Minibinder mutations against a CoA pyrophosphatase

The target, a CoA pyrophosphatase from an Acidobacteriota bacterium, or possibly one domain of it: MFDDHALTRLRSILASRPAIEITAPQHRRACVLIPLVRKNGAWSILFTKRSENLAAHSGQVAFPGGGVEDGETLEQAAIREADEEVGIPPRDVELIGRLDDVITHSGFLVAPFAGVIHEPLEYVIQESEVVEVFEVPVEALLDMSNPEVRYVPFRAKQYPAYFYHYGPYEIWGLTGRMLKAFLDLVWQAV

The starting binder, 65 residues with three helices: NELEKIAQKAWKALAEYSKYGKDENKEKAKDELEELLDYLEKLDPNDPYVKYLRDFAVEFIFDLQ

Binder helix 1 lies along target residues I22 to Q26 and the loop at H105. Helix 2 faces target F154, R155, K157 and Y159. Helix 3 reaches from target I20 and I22, across D100 to H105, to Y159 and L174. All structures here are computed, as is every judgment of whether a mutation helps, hurts or leaves binding alone; nothing is measured. Each step mutates the running best, which is initially the starting binder.

Step 1. The mutation is Y to N at position 17, in helix 1, where the tyrosine has no steady contact with the target. The variant is predicted to bind about as well as the running best and is not kept. The asparagine only grazes target H105, so neither side chain seems to contribute much.

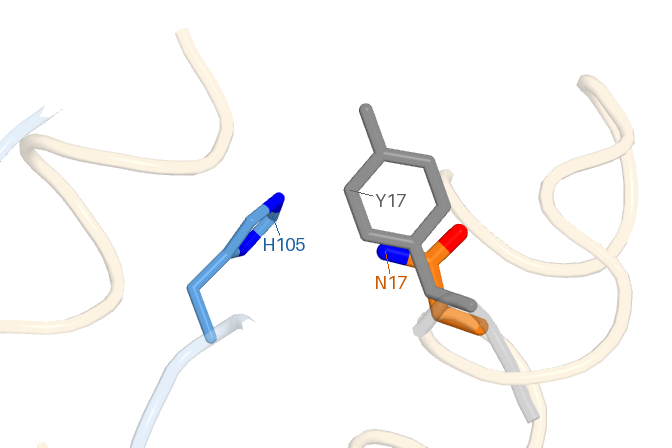
Y to N at position 17 beside target H105, with the old side chain gray, the new one orange and target residues blue. These views use one predicted model apiece and draw its polar contacts as dashes; the text counts only contacts that most of the models share.

Step 2. E to R at position 27, in helix 2, replaces a glutamate that forms a salt bridge with target R155. Predicted binding is diminished, and the mutation is dropped. The arginine finds no stable partner, and binder W11 loses its packing on target I22. An arginine may sit poorly beside R155, but the cost could also come from that shift in helix 1.

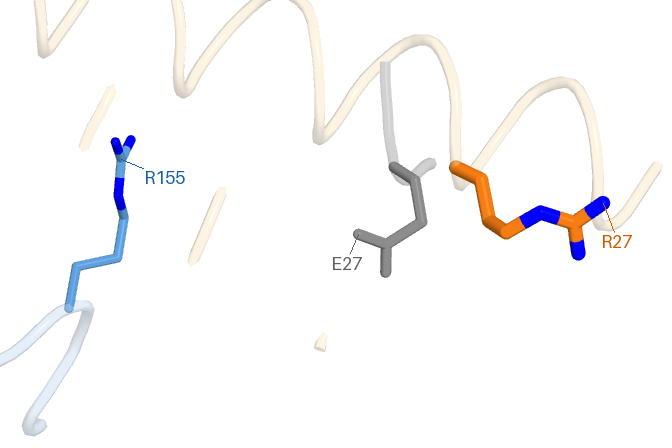
E to R at position 27, with target R155.

Step 3. D to P at position 38, in helix 2, replaces an aspartate paired with target K157. The predicted effect on binding is strongly negative, and the mutation is discarded. The binder cannot be placed on the target with confidence. Proline lacks the backbone NH that a helix needs, so it probably distorts helix 2 as well as removing the charge.

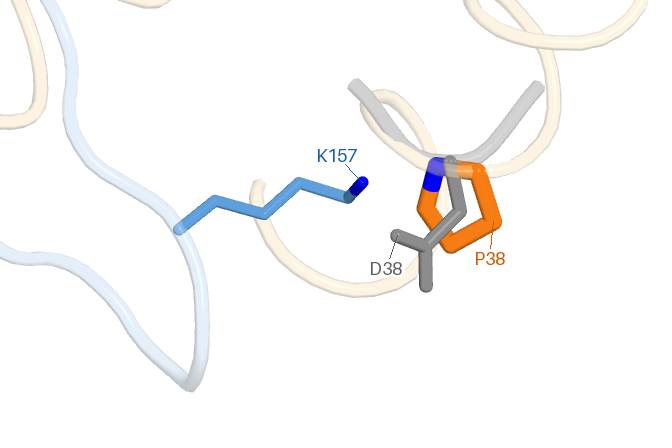
D to P at position 38, with target K157.

Step 4. The mutation is F to I at position 56, in helix 3, where the ring rests on target I103. The variant is predicted to bind more avidly than the running best and takes its place. The isoleucine makes only light contact with target I22 and D101, which does not explain the gain. A smaller hydrophobic side chain may let helix 3 settle more easily.

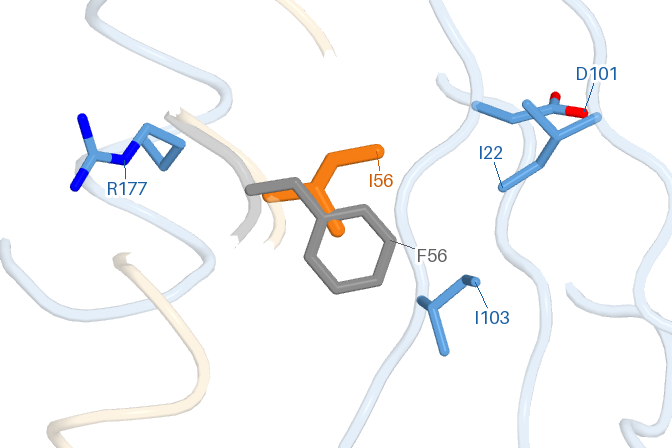
F to I at position 56, with target I22, D101, I103 and R177.

Step 5. Y to L at position 52, in helix 3, replaces a tyrosine that lies against target I20, I22, D100 and D101 and hydrogen bonds to the D101 backbone. Modelled binding is enhanced, and the mutation is carried forward. The leucine keeps I20, I22 and D100 but lets go of D101. A compact, branched side chain seems to suit the two target isoleucines well enough to make the hydrogen bond dispensable.

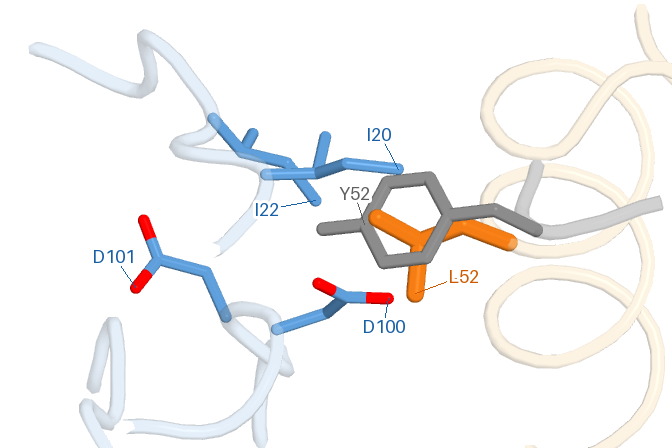
Y to L at position 52, with target I20, I22, D100 and D101.

Step 6. Helix 2 takes two mutations, E to Q at position 34 and L to I at position 37. The glutamate touches target F154 and forms a salt bridge with R155, while the leucine sits on F154 and Y159. The computed effect on binding is negative, and neither is kept. The glutamine retains only F154, and the isoleucine has the leucine's partners. Binder D38 also loses its bridge to target K157, and some helix 3 contacts shift. Weaker charge pairing is a plausible cause, but the two mutations cannot be separated.

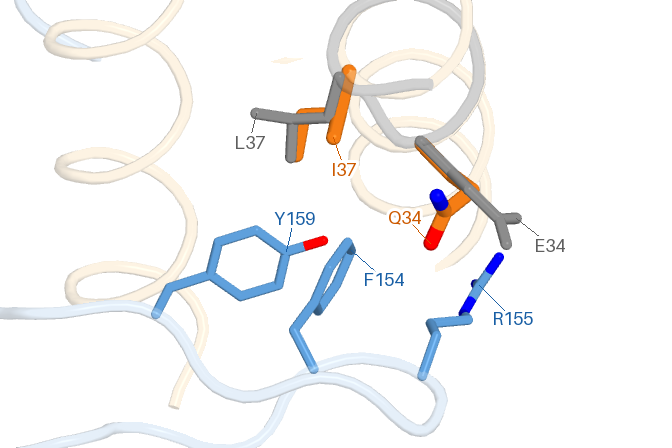
E to Q at position 34 and L to I at position 37, with target F154, R155 and Y159.

Step 7. E to K at position 27 again replaces the glutamate paired with target R155. The variant is expected to bind about as well as the running best, which stays unchanged. Like the arginine in step 2, the lysine has no lasting target contact. The bridge therefore looks expendable, and charge reversal alone does not explain the earlier loss, although the binder has changed since then.

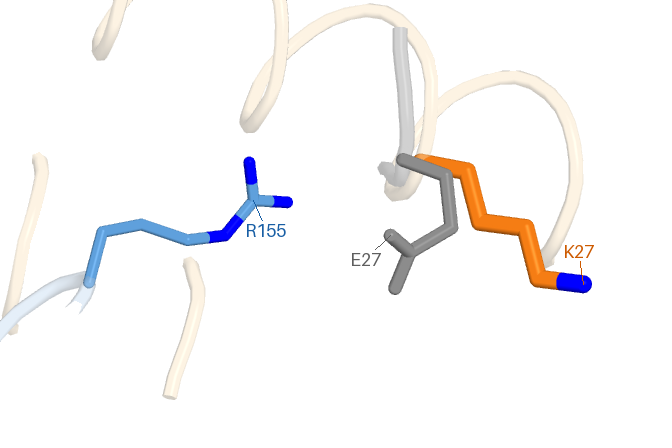
E to K at position 27, with target R155.

Step 8. L to M at position 52 replaces the leucine that packs against target I20, I22 and D100. Predicted binding is diminished, so the leucine stays. The methionine reaches the same residues, leaving the contacts uninformative. With both tyrosine and methionine faring worse, this spot appears to prefer leucine's short, branched shape.

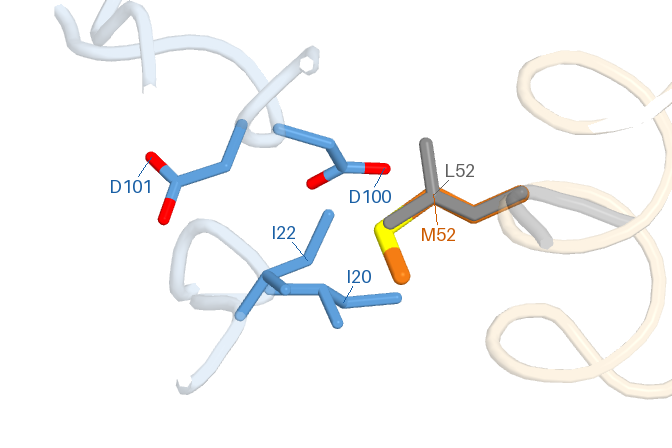
L to M at position 52, with target I20, I22, D100 and D101.

Step 9. The mutations are E to L at position 41, in helix 2, and P to S at position 48, in helix 3. The glutamate lies against target K157 and forms a salt bridge with it, while the proline grazes target I20. The modelled effect on binding is neutral, and the pair is not kept. The leucine only brushes K157, the serine only brushes I20, and binder K51 is no longer close to the like-charged target K180. The bridge may matter little, or relief of that repulsion may offset its loss.

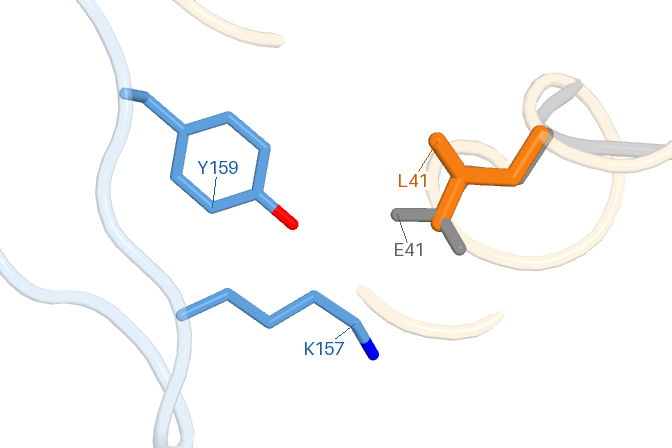
E to L at position 41, with target K157 and Y159.

Step 10. K to E at position 30, in helix 2, comes with E to K at position 59, in helix 3. The lysine rests on target F154, and the glutamate contacts target G173 and pairs with R177. The variant is predicted to bind less avidly than the running best and is dropped. Binder E30 keeps F154 and gains a bridge to R155, while binder E27 loses its own. Binder K59 touches G173 and L174 but has no bridge to R177. A positive charge near that arginine may be the problem, though neither mutation is tested alone.

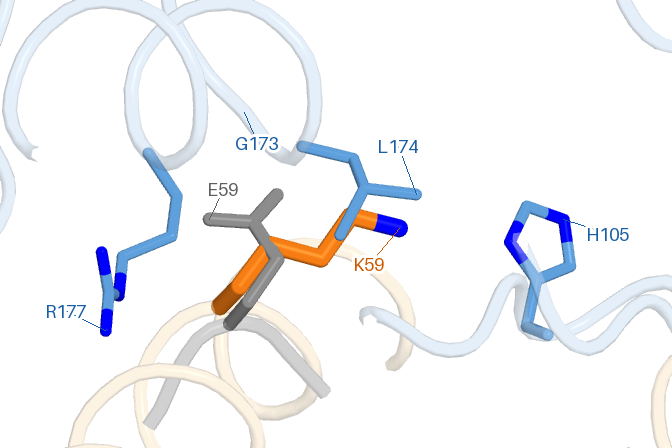
E to K at position 59, with target H105, G173, L174 and R177.

Step 11. Helix 3 takes E to H at position 59 and I to Y at position 61. The glutamate contacts target G173 and pairs with R177, and the isoleucine sits on target V152, F154 and Y159. Predicted binding is preserved, and the running best stands. The histidine packs against G173, L174 and R177, while the tyrosine keeps only F154. Helix 2 trades contacts, with binder D38 bridging to R155 in place of E27 and D31. Gains and losses may cancel, and an acid at position 59 does not appear essential.

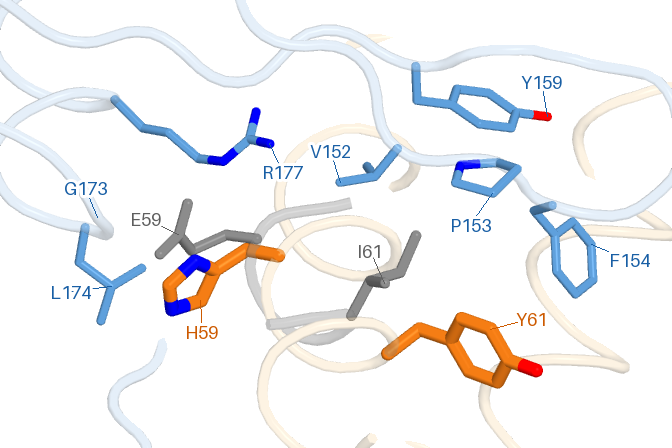
E to H at position 59 and I to Y at position 61, with target V152, F154, Y159, G173, L174 and R177.

Step 12. E to Y at position 4, in helix 1, replaces a glutamate in slight contact with target T23. The computed effect on binding is neutral, and the mutation is not adopted. The tyrosine touches T23 just as lightly, probably because this position lies at the rim of the interface.

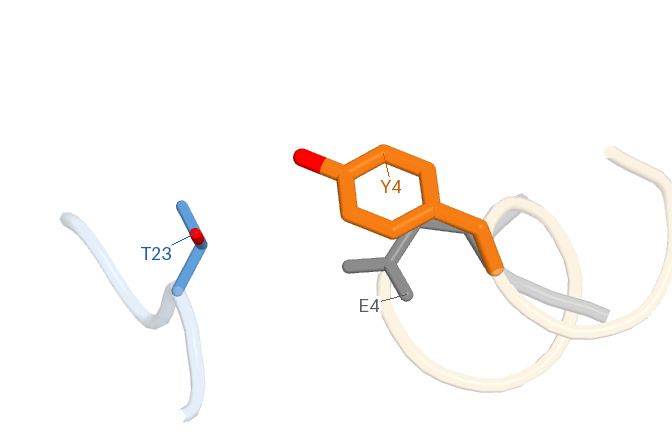
E to Y at position 4, with target T23.

Step 13. The mutation is E to D at position 34, where the glutamate touches target F154 and pairs with R155. The variant is expected to bind about as well as the running best and is not kept. The aspartate preserves both interactions despite its shorter reach. Alongside step 6, this suggests that charge matters more than length here.

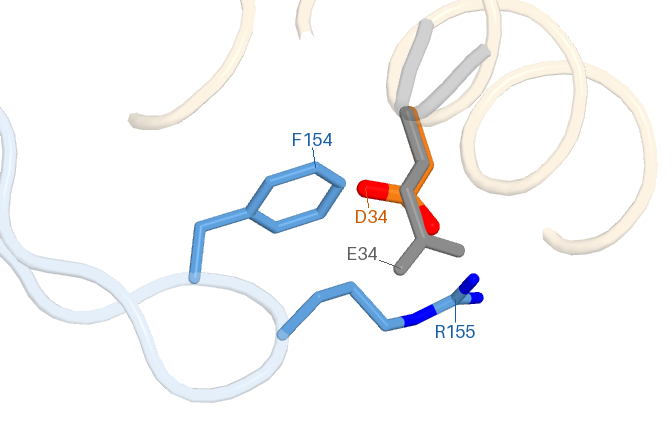
E to D at position 34, with target F154 and R155.

Step 14. The mutations are A to M at position 15, in helix 1, and F to I at position 60, in helix 3. The alanine grazes target Q26 and H27, and the phenylalanine covers target I103, T104 and H105. Modelled binding is enhanced, and both are carried forward. The methionine packs against Q26, H27 and G107, while the isoleucine keeps I103 and H105. Binder L14 gains target H105 and binder F62 gains Y159 and P160, though binder K12, S18 and L37 give up contacts. The methionine may fill space that alanine leaves empty, but the credit belongs to the pair.

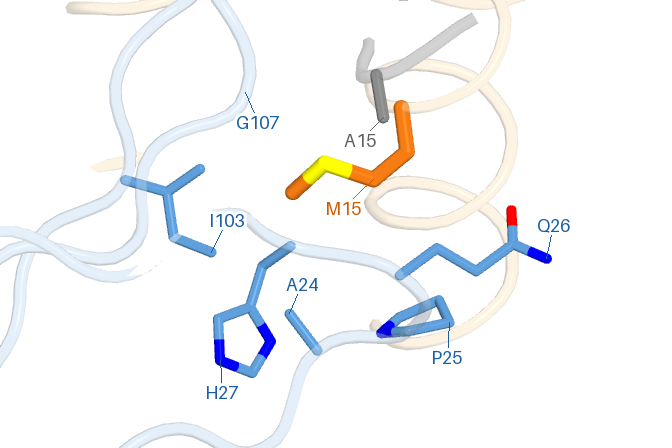
A to M at position 15, with target Q26, H27, I103 and G107.

Step 15. L to F at position 37, in helix 2, replaces a leucine resting on target Y159. The predicted effect on binding is negative, so the leucine stays. The ring also contacts Y159, but binder K30 loses target F154, and binder F62 trades Y159 and P160 for W172. The extra bulk probably disturbs the neighboring packing.

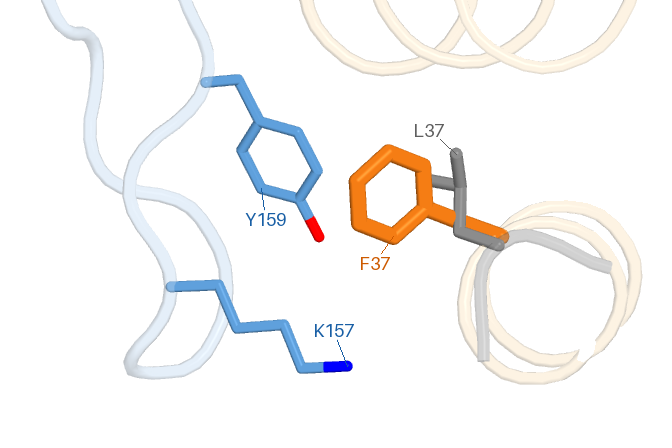
L to F at position 37, with target K157 and Y159.

The best design comes from step 14 and is predicted to bind far better than the start, with a confidently modelled interface. It carries A to M at position 15, Y to L at position 52, F to I at position 56 and F to I at position 60.

Its sequence: NELEKIAQKAWKALMEYSKYGKDENKEKAKDELEELLDYLEKLDPNDPYVKLLRDIAVEIIFDLQ

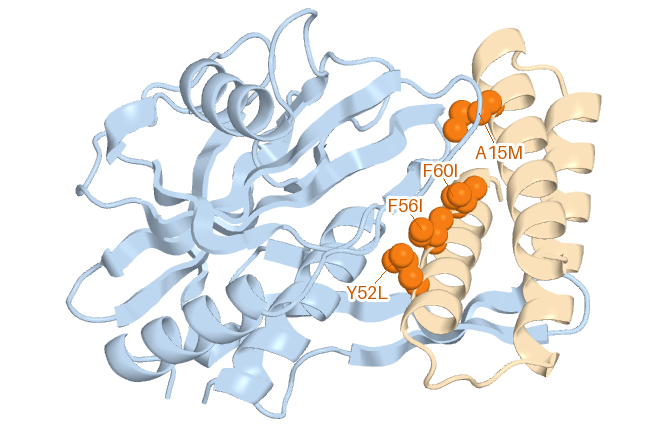
The final complex, with the target pale blue, the binder pale orange and side chains that differ from the start as orange spheres.

The predictions favor compact, branched hydrophobic side chains where helix 3 crosses target I20, I22 and I103: leucine at binder position 52, isoleucine at 56 and, as part of a pair, isoleucine at 60. Its partner, methionine at 15, reaches target Q26, H27 and G107. Binder W11, V58 and F62 add further packing but are untested.

Toward target F154 to Y159, the predictions favor leucine at binder position 37 and, more tentatively, an acid of either length at 34 to meet R155. Binder E27, D31, D38 and E41 also pair with R155 or K157, although the bridges from 27 and 41 appear dispensable. Positions 4 and 17 tolerate the changes tried. The predictions argue against proline within helix 2, arginine at 27, phenylalanine at 37 or 56, tyrosine or methionine at 52 and, less certainly, lysine at 59 near target R177.